Biochemist: The target is a pyruvate/ketoisovalerate oxidoreductase catalytic domain-containing protein from a Candidatus Lokiarchaeota archaeon, possibly just one domain of it: MKSVGDIYNILIAGIGGQGVVRLGKILREFGIHTPLIKNVVGTETRGVSQREGSVSATARYLIDSRVYSLDQGYEVSDLISPLIPINDAHLVLGLEPLETIRNLRFISEQTVVIVNTHKHYPRDVIIGAEKEKTYPSTSKIVDLLDQFARRVISMDFNQLSTAKLKSAIYANTIILGVGVREFKEIFDKKIMRNLIRNSFKRAEANLKAFDLGYNLINEF

The starting design is a 93-residue minibinder: GYPLVYPEAKNIYSDEKGPIYVVILRDLDNGDEVVVVLGGRALLFIKQVFAIMKLFIPDREEYLRQLKEMADIFIENGLSEEDVREAYEEYSR

Predicted starting complex, target first:
């Protein structure tokens, strides 16, 4: 008897040094430790310049059909590719606004996008006199994402992290918390908190950041 | 810079949902190339490309010139003429 489950696709988009790879690893490890998830695949993709270039990571979950069944399941195959098909993302963690829009091709009317509106200017933009010409305003980026996604949750998470946790370094863990809240039918908060505790040297601050994001918008 | 793409579309596989294309996108800001596998959602993808062009090309005359050029490239590379025309009409207004 064949069993088919849904595939849940998570994309993390940002630049080198923002913790894209770490978040990808945390999300893939969550899938490994979660009984509802039969298979986990994912990868990282880097641009030409690793330090200032685009970085993305994926996590793809095959839901075990024996635990529950969804109408859009796959008939004969497990997850094969670590790459997300075009327009098939369910959750996008956008750590940087421009890098989020560069990945628009993965977004569709099923996608929830969580986007950090804190800009990270590329090196050539920083030295140029006309910054605004080469980096679109965040409001235009968010409006464009809103045109295609099911939902866009946008905020300057760096400012929030600084205000609540005295440092911007926790912004990505806040973003993770928001994303986990949006998919409560997949994510187990306890498992995720344990993975966070084991993944960061500053475990307690990152747990606070995760909880802050998880509780940020209660009408999710 | 502008995230202008140079699509090279090749049908590499067909299933019940239609042809699957490999489309190569080149990010003009950093020179990166992204390989995109495009299946049965071509209209949505075409609209997304046009929307990005609109975001990054503020001069309307240049935008419209590049939009027409991209539409022609999509048709020449085998994407549905009906889909391309629908998206073009929406984004040229």
């Amino acid at each position: 008897m064949k069993s088919v489950g849904d595939i849940y696709n998570i994309l993390i988009a940002g630049i080198g040094g923002q913790g894209v790879v770490r978040l990808g690893k945390i999300l893939r490890e969550f899938g490994i430790h979660t009984p509802l998830i039969k298979n986990v695949v994912g990868t990282e993709t880097r641009g030409v310049s690793q330090r200032e270039g685009s970085v993305s990571a994926t996590a793809r979950y095959l839901i075990d059909s024996r635990v529950y069944s969804l109408d859009q399941g796959y008939e004969v195959s497990d997850l094969i590719s670590p790459l997300i098909p075009i327009n098939d993302a369910h959750l996008v963690l956008g750590l940087e606004p421009l890098e989020t829009i560069r990945n628009l091709r993965f977004i569709s009317e099923q996608t929830v996008v969580i986007v950090n509106t804190h800009k990270h200017y590329p090196r050539d933009v920083i030295i140029g006199a006309e910054k605004e010409k080469t980096y679109p305003s965040t409001s235009k980026i968010v409006d464009l994402l809103d045109q295609f996604a099911r939902r866009v949750i946008s905020m300057d998470f760096n400012q929030l992290s600084t205000a609540k946790l005295k440092s911007a370094i926790y912004a990505n863990t806040i973003i993770l918390g928001v994303g986990v809240r949006e998919f409560k039918e997949i994510f187990d908060k306890k498992i995720m908190r344990n993975l966070i505790r084991n993944s960061f040297k500053r475990a307690e601050a990152n747990l606070k950041a995760f909880d802050l994001g998880y509780n940020l918008i209660n009408e999710f | 810079g502008y995230p202008l793409v140079y699509p090279e579309a090749k049908n590499i596989y067909s299933d019940e949902k239609g042809p699957i294309y490999v489309v190569i996108l080149r990010d003009l800001d950093n020179g990166d190339e992204v390989v995109v596998v495009l299946g049965g959602r071509a209209l949505l993808f075409i609209k997304q490309v046009f929307a990005i062009m609109k975001l990054f090309i503020p001069d309307r005359e240049e935008y419209l010139r590049q939009l027409k050029e991209m539409a022609d490239i999509f048709i020449e590379n085998g994407l549905s003429e009906e889909d391309v025309r629908e998206a073009y009409e929406e984004y040229s207004r």

Where do they meet?

Structural biologist: The binder's first helix lays L44, K47, Q48, A51, I52, L55 and F56 along a largely hydrophobic target surface that includes L98, L104, P136, L144 and F148. Its third strand rests against the target's I86 and R105, and its D27 and R41 form salt bridges with the target's R102 and E109, respectively. All structures and outcomes here are computed, not measured. Each mutant is compared with the reference, the best design so far.

Biochemist: What does G39→R do to the interaction?

Structural biologist: It is predicted to loosen it greatly. The binder's G39, in the third strand, makes no steady contact but lies near the target's I86. With arginine, the binder has no reliable placement. Perhaps there is no room for so long a side chain.

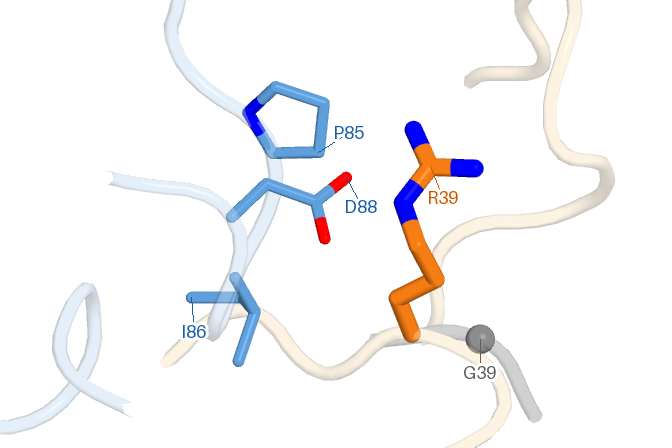
G39→R near the target's P85, I86 and D88, with old side chains gray, new ones orange and target residues blue. In every panel, a dashed line is a polar contact in that particular model; the text follows the consensus of the predictions, so the two can differ.

Biochemist: Does L55→F make it a weaker binder?

Structural biologist: Yes, weaker in the prediction. This helix leucine sits against the target's P136, K140 and L144. Phenylalanine also reaches I101 and I141, but the binder's A51 loses the target's L144, and its F56 trades the target's P136 for I101. The bigger ring seems to unsettle its neighbors.

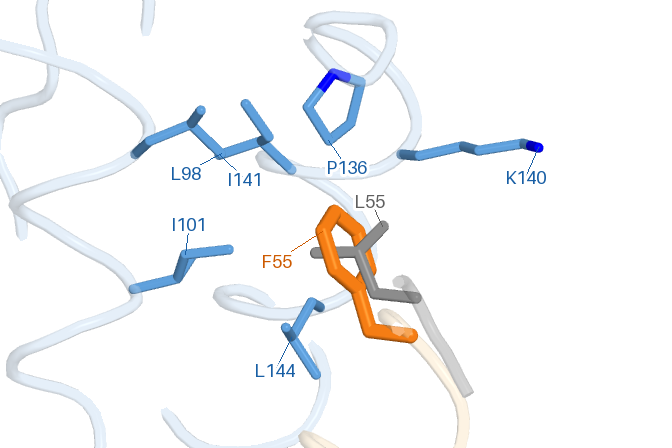
L55→F among the target's I101, P136, K140, I141 and L144.

Biochemist: Does R41→H impair binding?

Structural biologist: Yes, predicted binding is badly impaired. The loop arginine pairs with the target's E109, whereas the histidine mutant finds no dependable pose. Histidine is shorter and mostly uncharged, but this doesn't tell us whether the lost salt bridge or the ring itself matters.

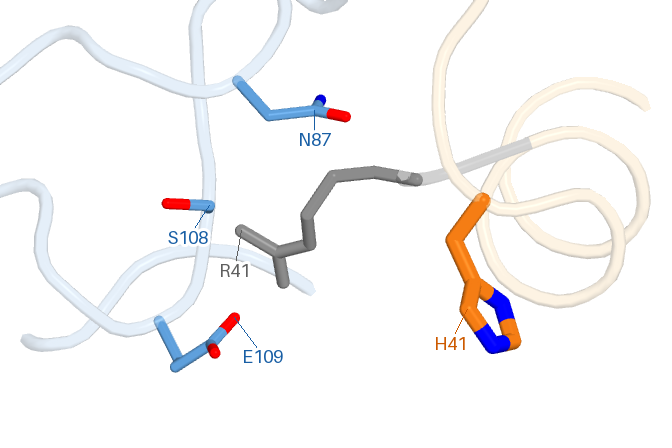
R41→H beside the target's N87, S108 and E109.

Biochemist: True or false: N30→D/L44→R/F45→K would cost some binding.

Structural biologist: True, binding is predicted to fall. The binder's loop residue N30 only grazes the target. In the helix, L44 nestles against the target's N87, S108 and F148, and F45 against its R105. The mutant's placement is uncertain. Charging two hydrophobic positions is a plausible cause, especially with lysine facing arginine, but the edits aren't separated.

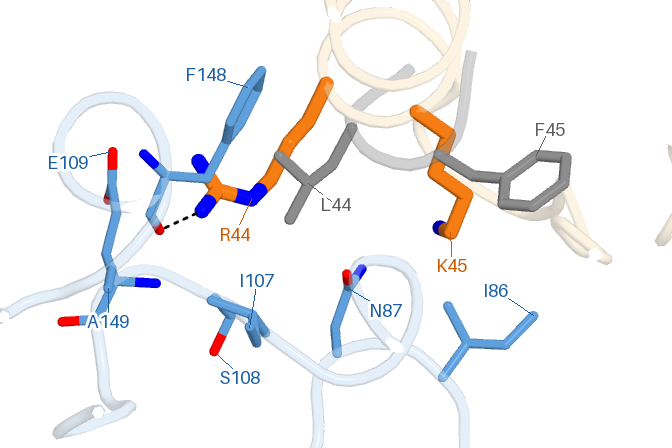
L44→R/F45→K near the target's I86, N87, S108 and F148.

Biochemist: What would you expect from K10→E/D29→Q/R41→Q?

Structural biologist: Expect stronger binding; this becomes the reference. All three are loop positions. Residue 10 makes no steady contact either way. D29 merely brushes the target's D124, while Q29 hydrogen-bonds to the target's R102. That may help, though I can't credit it alone. Q41 gives up the salt bridge, so that pairing appears dispensable here.

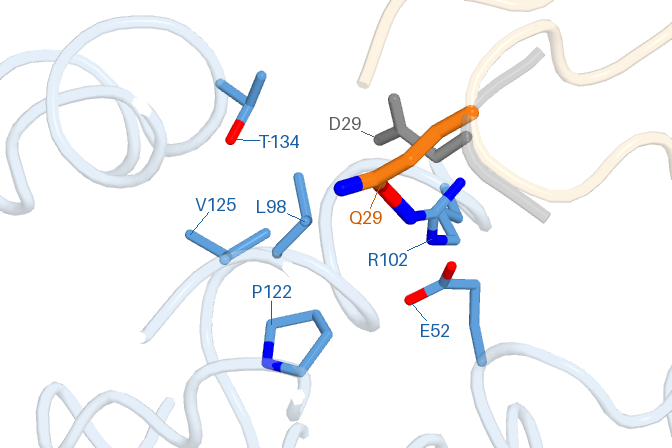
D29→Q with the target's E52, R102 and T134.

Biochemist: Is L4→Q/L55→D worth it?

Structural biologist: Probably not; predicted binding drops sharply. The binder's L4, in the first strand, just skims the target's R102, while L55 now lies against the target's I101, P136, K140 and L144. No convincing pose remains. I suspect the cost of burying a carboxylate in that greasy patch, though L4→Q could contribute.

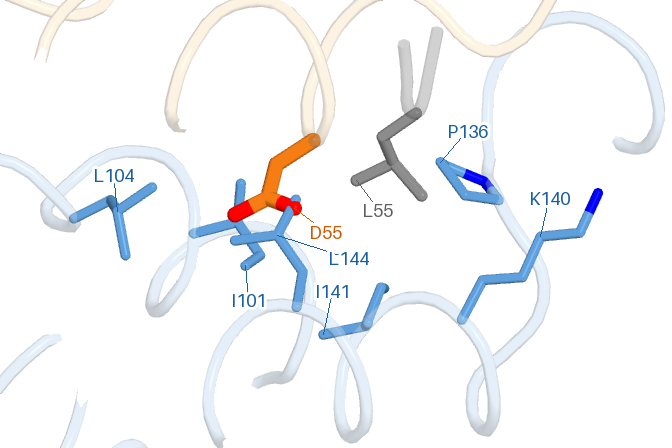
L55→D, superimposed, among the target's I101, P136, K140 and L144.

Biochemist: What does L25→I/F45→K/L55→W do to the interaction?

Structural biologist: It loosens it severely in the model. In the reference, the second strand's L25 grazes the target's R105, F45 leans on the target's I86, and L55 fills its patch. The mutant doesn't dock reliably. Tryptophan may be too bulky, and lysine removes a hydrophobic face; either could be responsible.

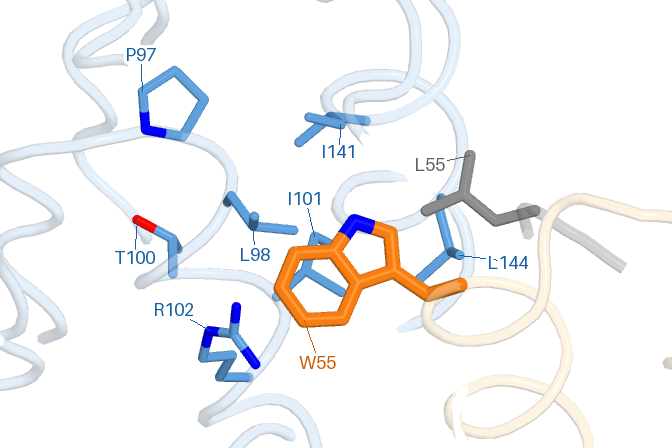
L55→W, superimposed, near the target's L98, I101, I141 and L144.

Biochemist: Would L4→D/L44→M make a weaker binder?

Structural biologist: Yes, much weaker by prediction. The binder's L4 has only its glancing contact, and L44 sits against the target's N87 and F148. The mutant has no settled pose. Flexible methionine may fit less snugly, or aspartate may destabilize the first strand; the contacts can't decide.

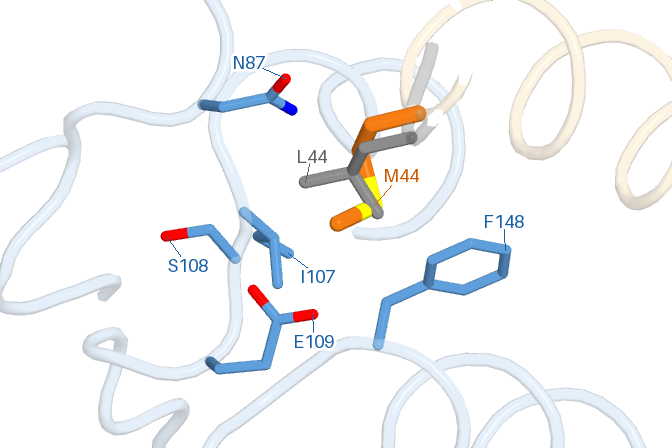
L44→M beside the target's N87, S108 and F148.

Biochemist: Does G1→Y/N30→D/K47→I impair binding?

Structural biologist: Yes, modelled binding suffers heavily. The binder's G1 and N30 lose their faint contacts, while helix position 47 touches the target's F148 as either lysine or isoleucine. The pose shifts: F45 gains the target's R105 and F56 its I101, but Q29 loses its hydrogen bond to the target's R102. These changes don't readily explain so large a fall.

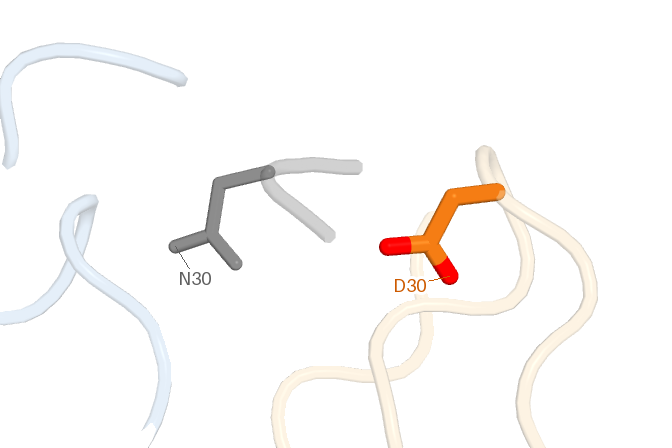
N30→D with the two binders superimposed and no target residue close enough to draw.

Biochemist: True or false: A9→L/Q29→D would cost some binding.

Structural biologist: True, a large loss is predicted. The loop residue A9 has no steady target contact, Q29 supplies that hydrogen bond, and the mutant can't be placed with confidence. Yet the starting design docks with D29, so aspartate alone is a poor explanation. Leucine might disturb the binder's own loop.

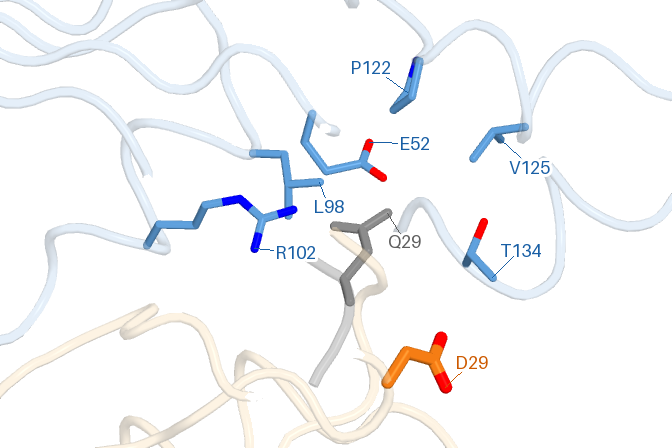
Q29→D, superimposed, near the target's E52, R102 and T134.

Biochemist: What would you expect from I52→L/L55→V?

Structural biologist: Expect far weaker binding. The binder's I52 rests on the target's L104, a helical turn from L55, and the mutant has no trustworthy pose. Both edits stay hydrophobic, so shape probably matters: valine is shorter and less suited to a helix, and leucine branches differently from isoleucine.

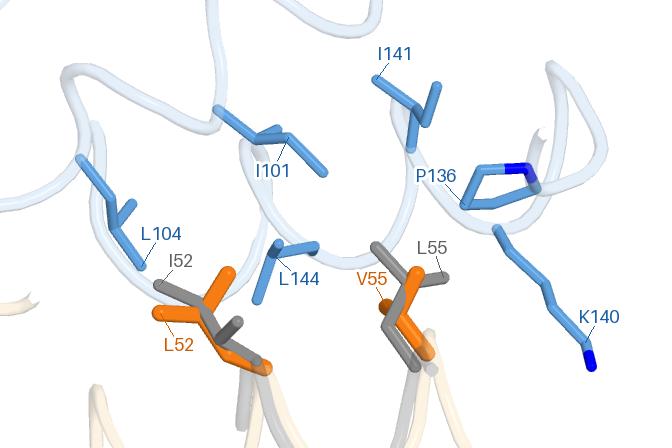
I52→L/L55→V facing the target's I101, L104, P136 and L144.

Biochemist: Is V37→R worth it?

Structural biologist: Probably, yes. A gain in binding is predicted, and it becomes the reference. This third-strand position only brushes the target's I86 before and after, so the contacts don't explain the gain.

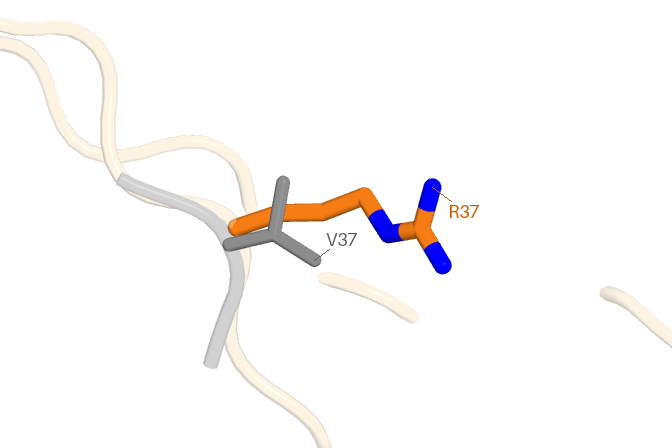
V37→R, with no target residue close enough to draw.

Biochemist: What does V34→Q/V36→Y do to the interaction?

Structural biologist: It is predicted to loosen it. In the same strand, V34 leans on the target's R105, and V36 grazes that arginine and I86. Both replacements hydrogen-bond to R105, and the tyrosine also presses against the target's I86 and F106. However, the binder's D27 loses its salt bridge to the target's R102. The new bonds may not repay the cost of accommodating larger, more polar side chains.

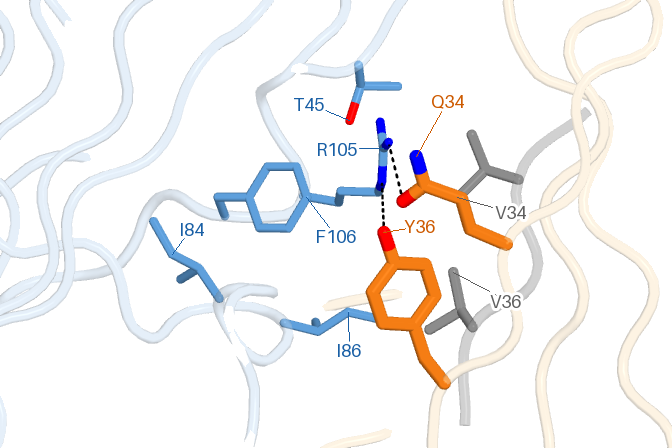
V34→Q/V36→Y with the target's I86, R105 and F106.

Biochemist: Does Q29→D/G31→D/G39→A make a weaker binder?

Structural biologist: No, a stronger one in the prediction, and it becomes the reference. The loop residues Q29 and G31 only skim the target by this stage, and neither aspartate makes steady contact. A39 lightly touches the target's I86 and R105.

The pose also shifts. The binder's V35 gains a backbone hydrogen bond to the target's R102, L38 meets the target's L104, and V34 moves from the target's R105 to Q50. D27 loses its salt bridge, and D32 its hydrogen bond to the backbone of the target's V48. A better-seated strand may explain the gain, but no single edit can claim it.

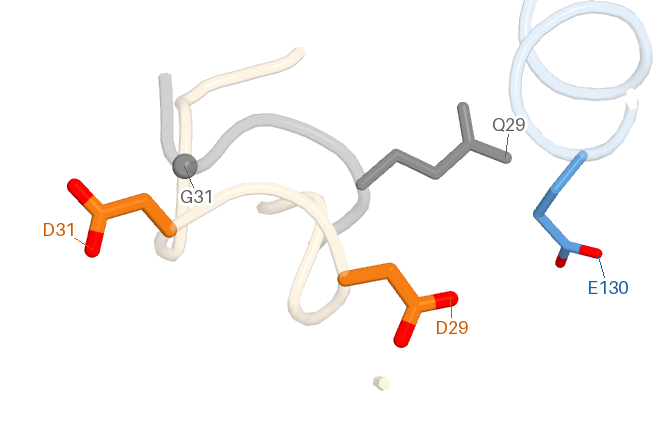
Q29→D/G31→D with the two binders superimposed, near the target's E130.

Biochemist: Does P3→V/I24→E impair binding?

Structural biologist: No, it improves predicted binding, and both edits are kept. These positions, in the first and second strands, have no steady target contact before or after. Elsewhere, V34 stops packing against the target's Q50, and I52 against its L144. That doesn't explain the gain; conceivably valine suits the strand better than proline.

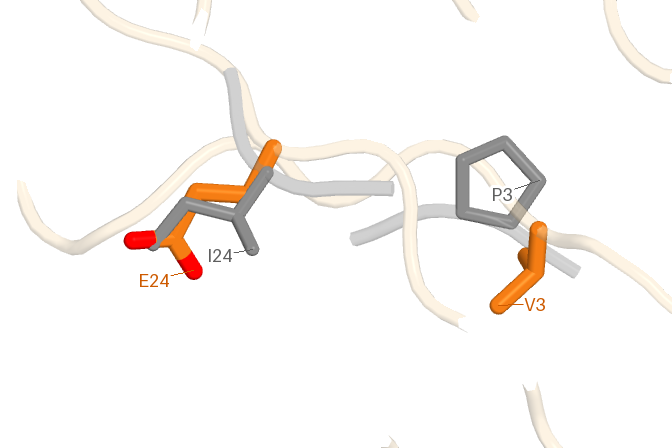
P3→V/I24→E, with no target residue close enough to draw.

Biochemist: Which design is best overall?

Structural biologist: That last mutant, with a confidently modelled interface and far better predicted binding than the start. It carries P3→V/K10→E/I24→E/G31→D/V37→R/G39→A/R41→Q, with position 29 back to aspartate.

Its sequence is: GYVLVYPEAENIYSDEKGPIYVVELRDLDNDDEVVVRLAGQALLFIKQVFAIMKLFIPDREEYLRQLKEMADIFIENGLSEEDVREAYEEYSR

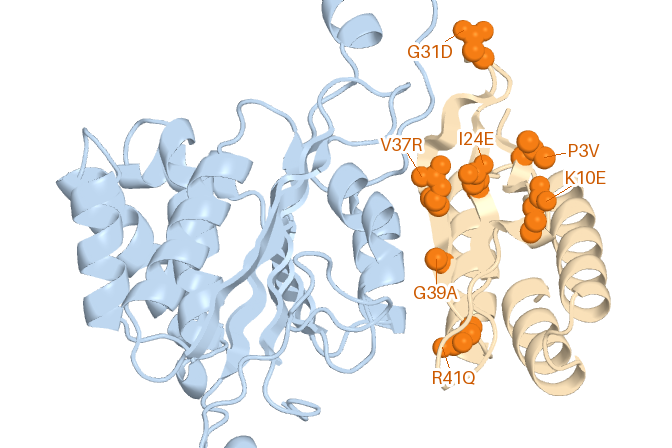
The final complex, with the target pale blue, the binder pale orange and side chains that differ from the start as orange spheres.

Biochemist: So what does this target want from a binder?

Structural biologist: The predictions favor keeping the first helix's original face. The binder's L44, K47 and A51 cover the target's F148, I52 meets the target's L104, and F56 its L98 and P136. The binder's Q48 hydrogen-bonds to the backbone of the target's L104 and I107. Leucine suits position 55: larger, smaller and charged replacements all fare worse, though only phenylalanine is tried alone.

Beside the helix, they favor a strand with modest hydrophobic side chains, V36, L38 and A39, and backbone hydrogen bonds from V34 and V35 to the target's Q50 and R102. The binder's Y2, E33 and Y91 add hydrogen bonds to the target's T134, R51 and Q147, respectively. Neither starting salt bridge appears essential.

They argue against arginine at binder position 39 and histidine at 41. More tentatively, since those edits come in groups, avoid charges at 44, 45 and 55, polar replacements for L4, and bulky polar side chains at 34 and 36.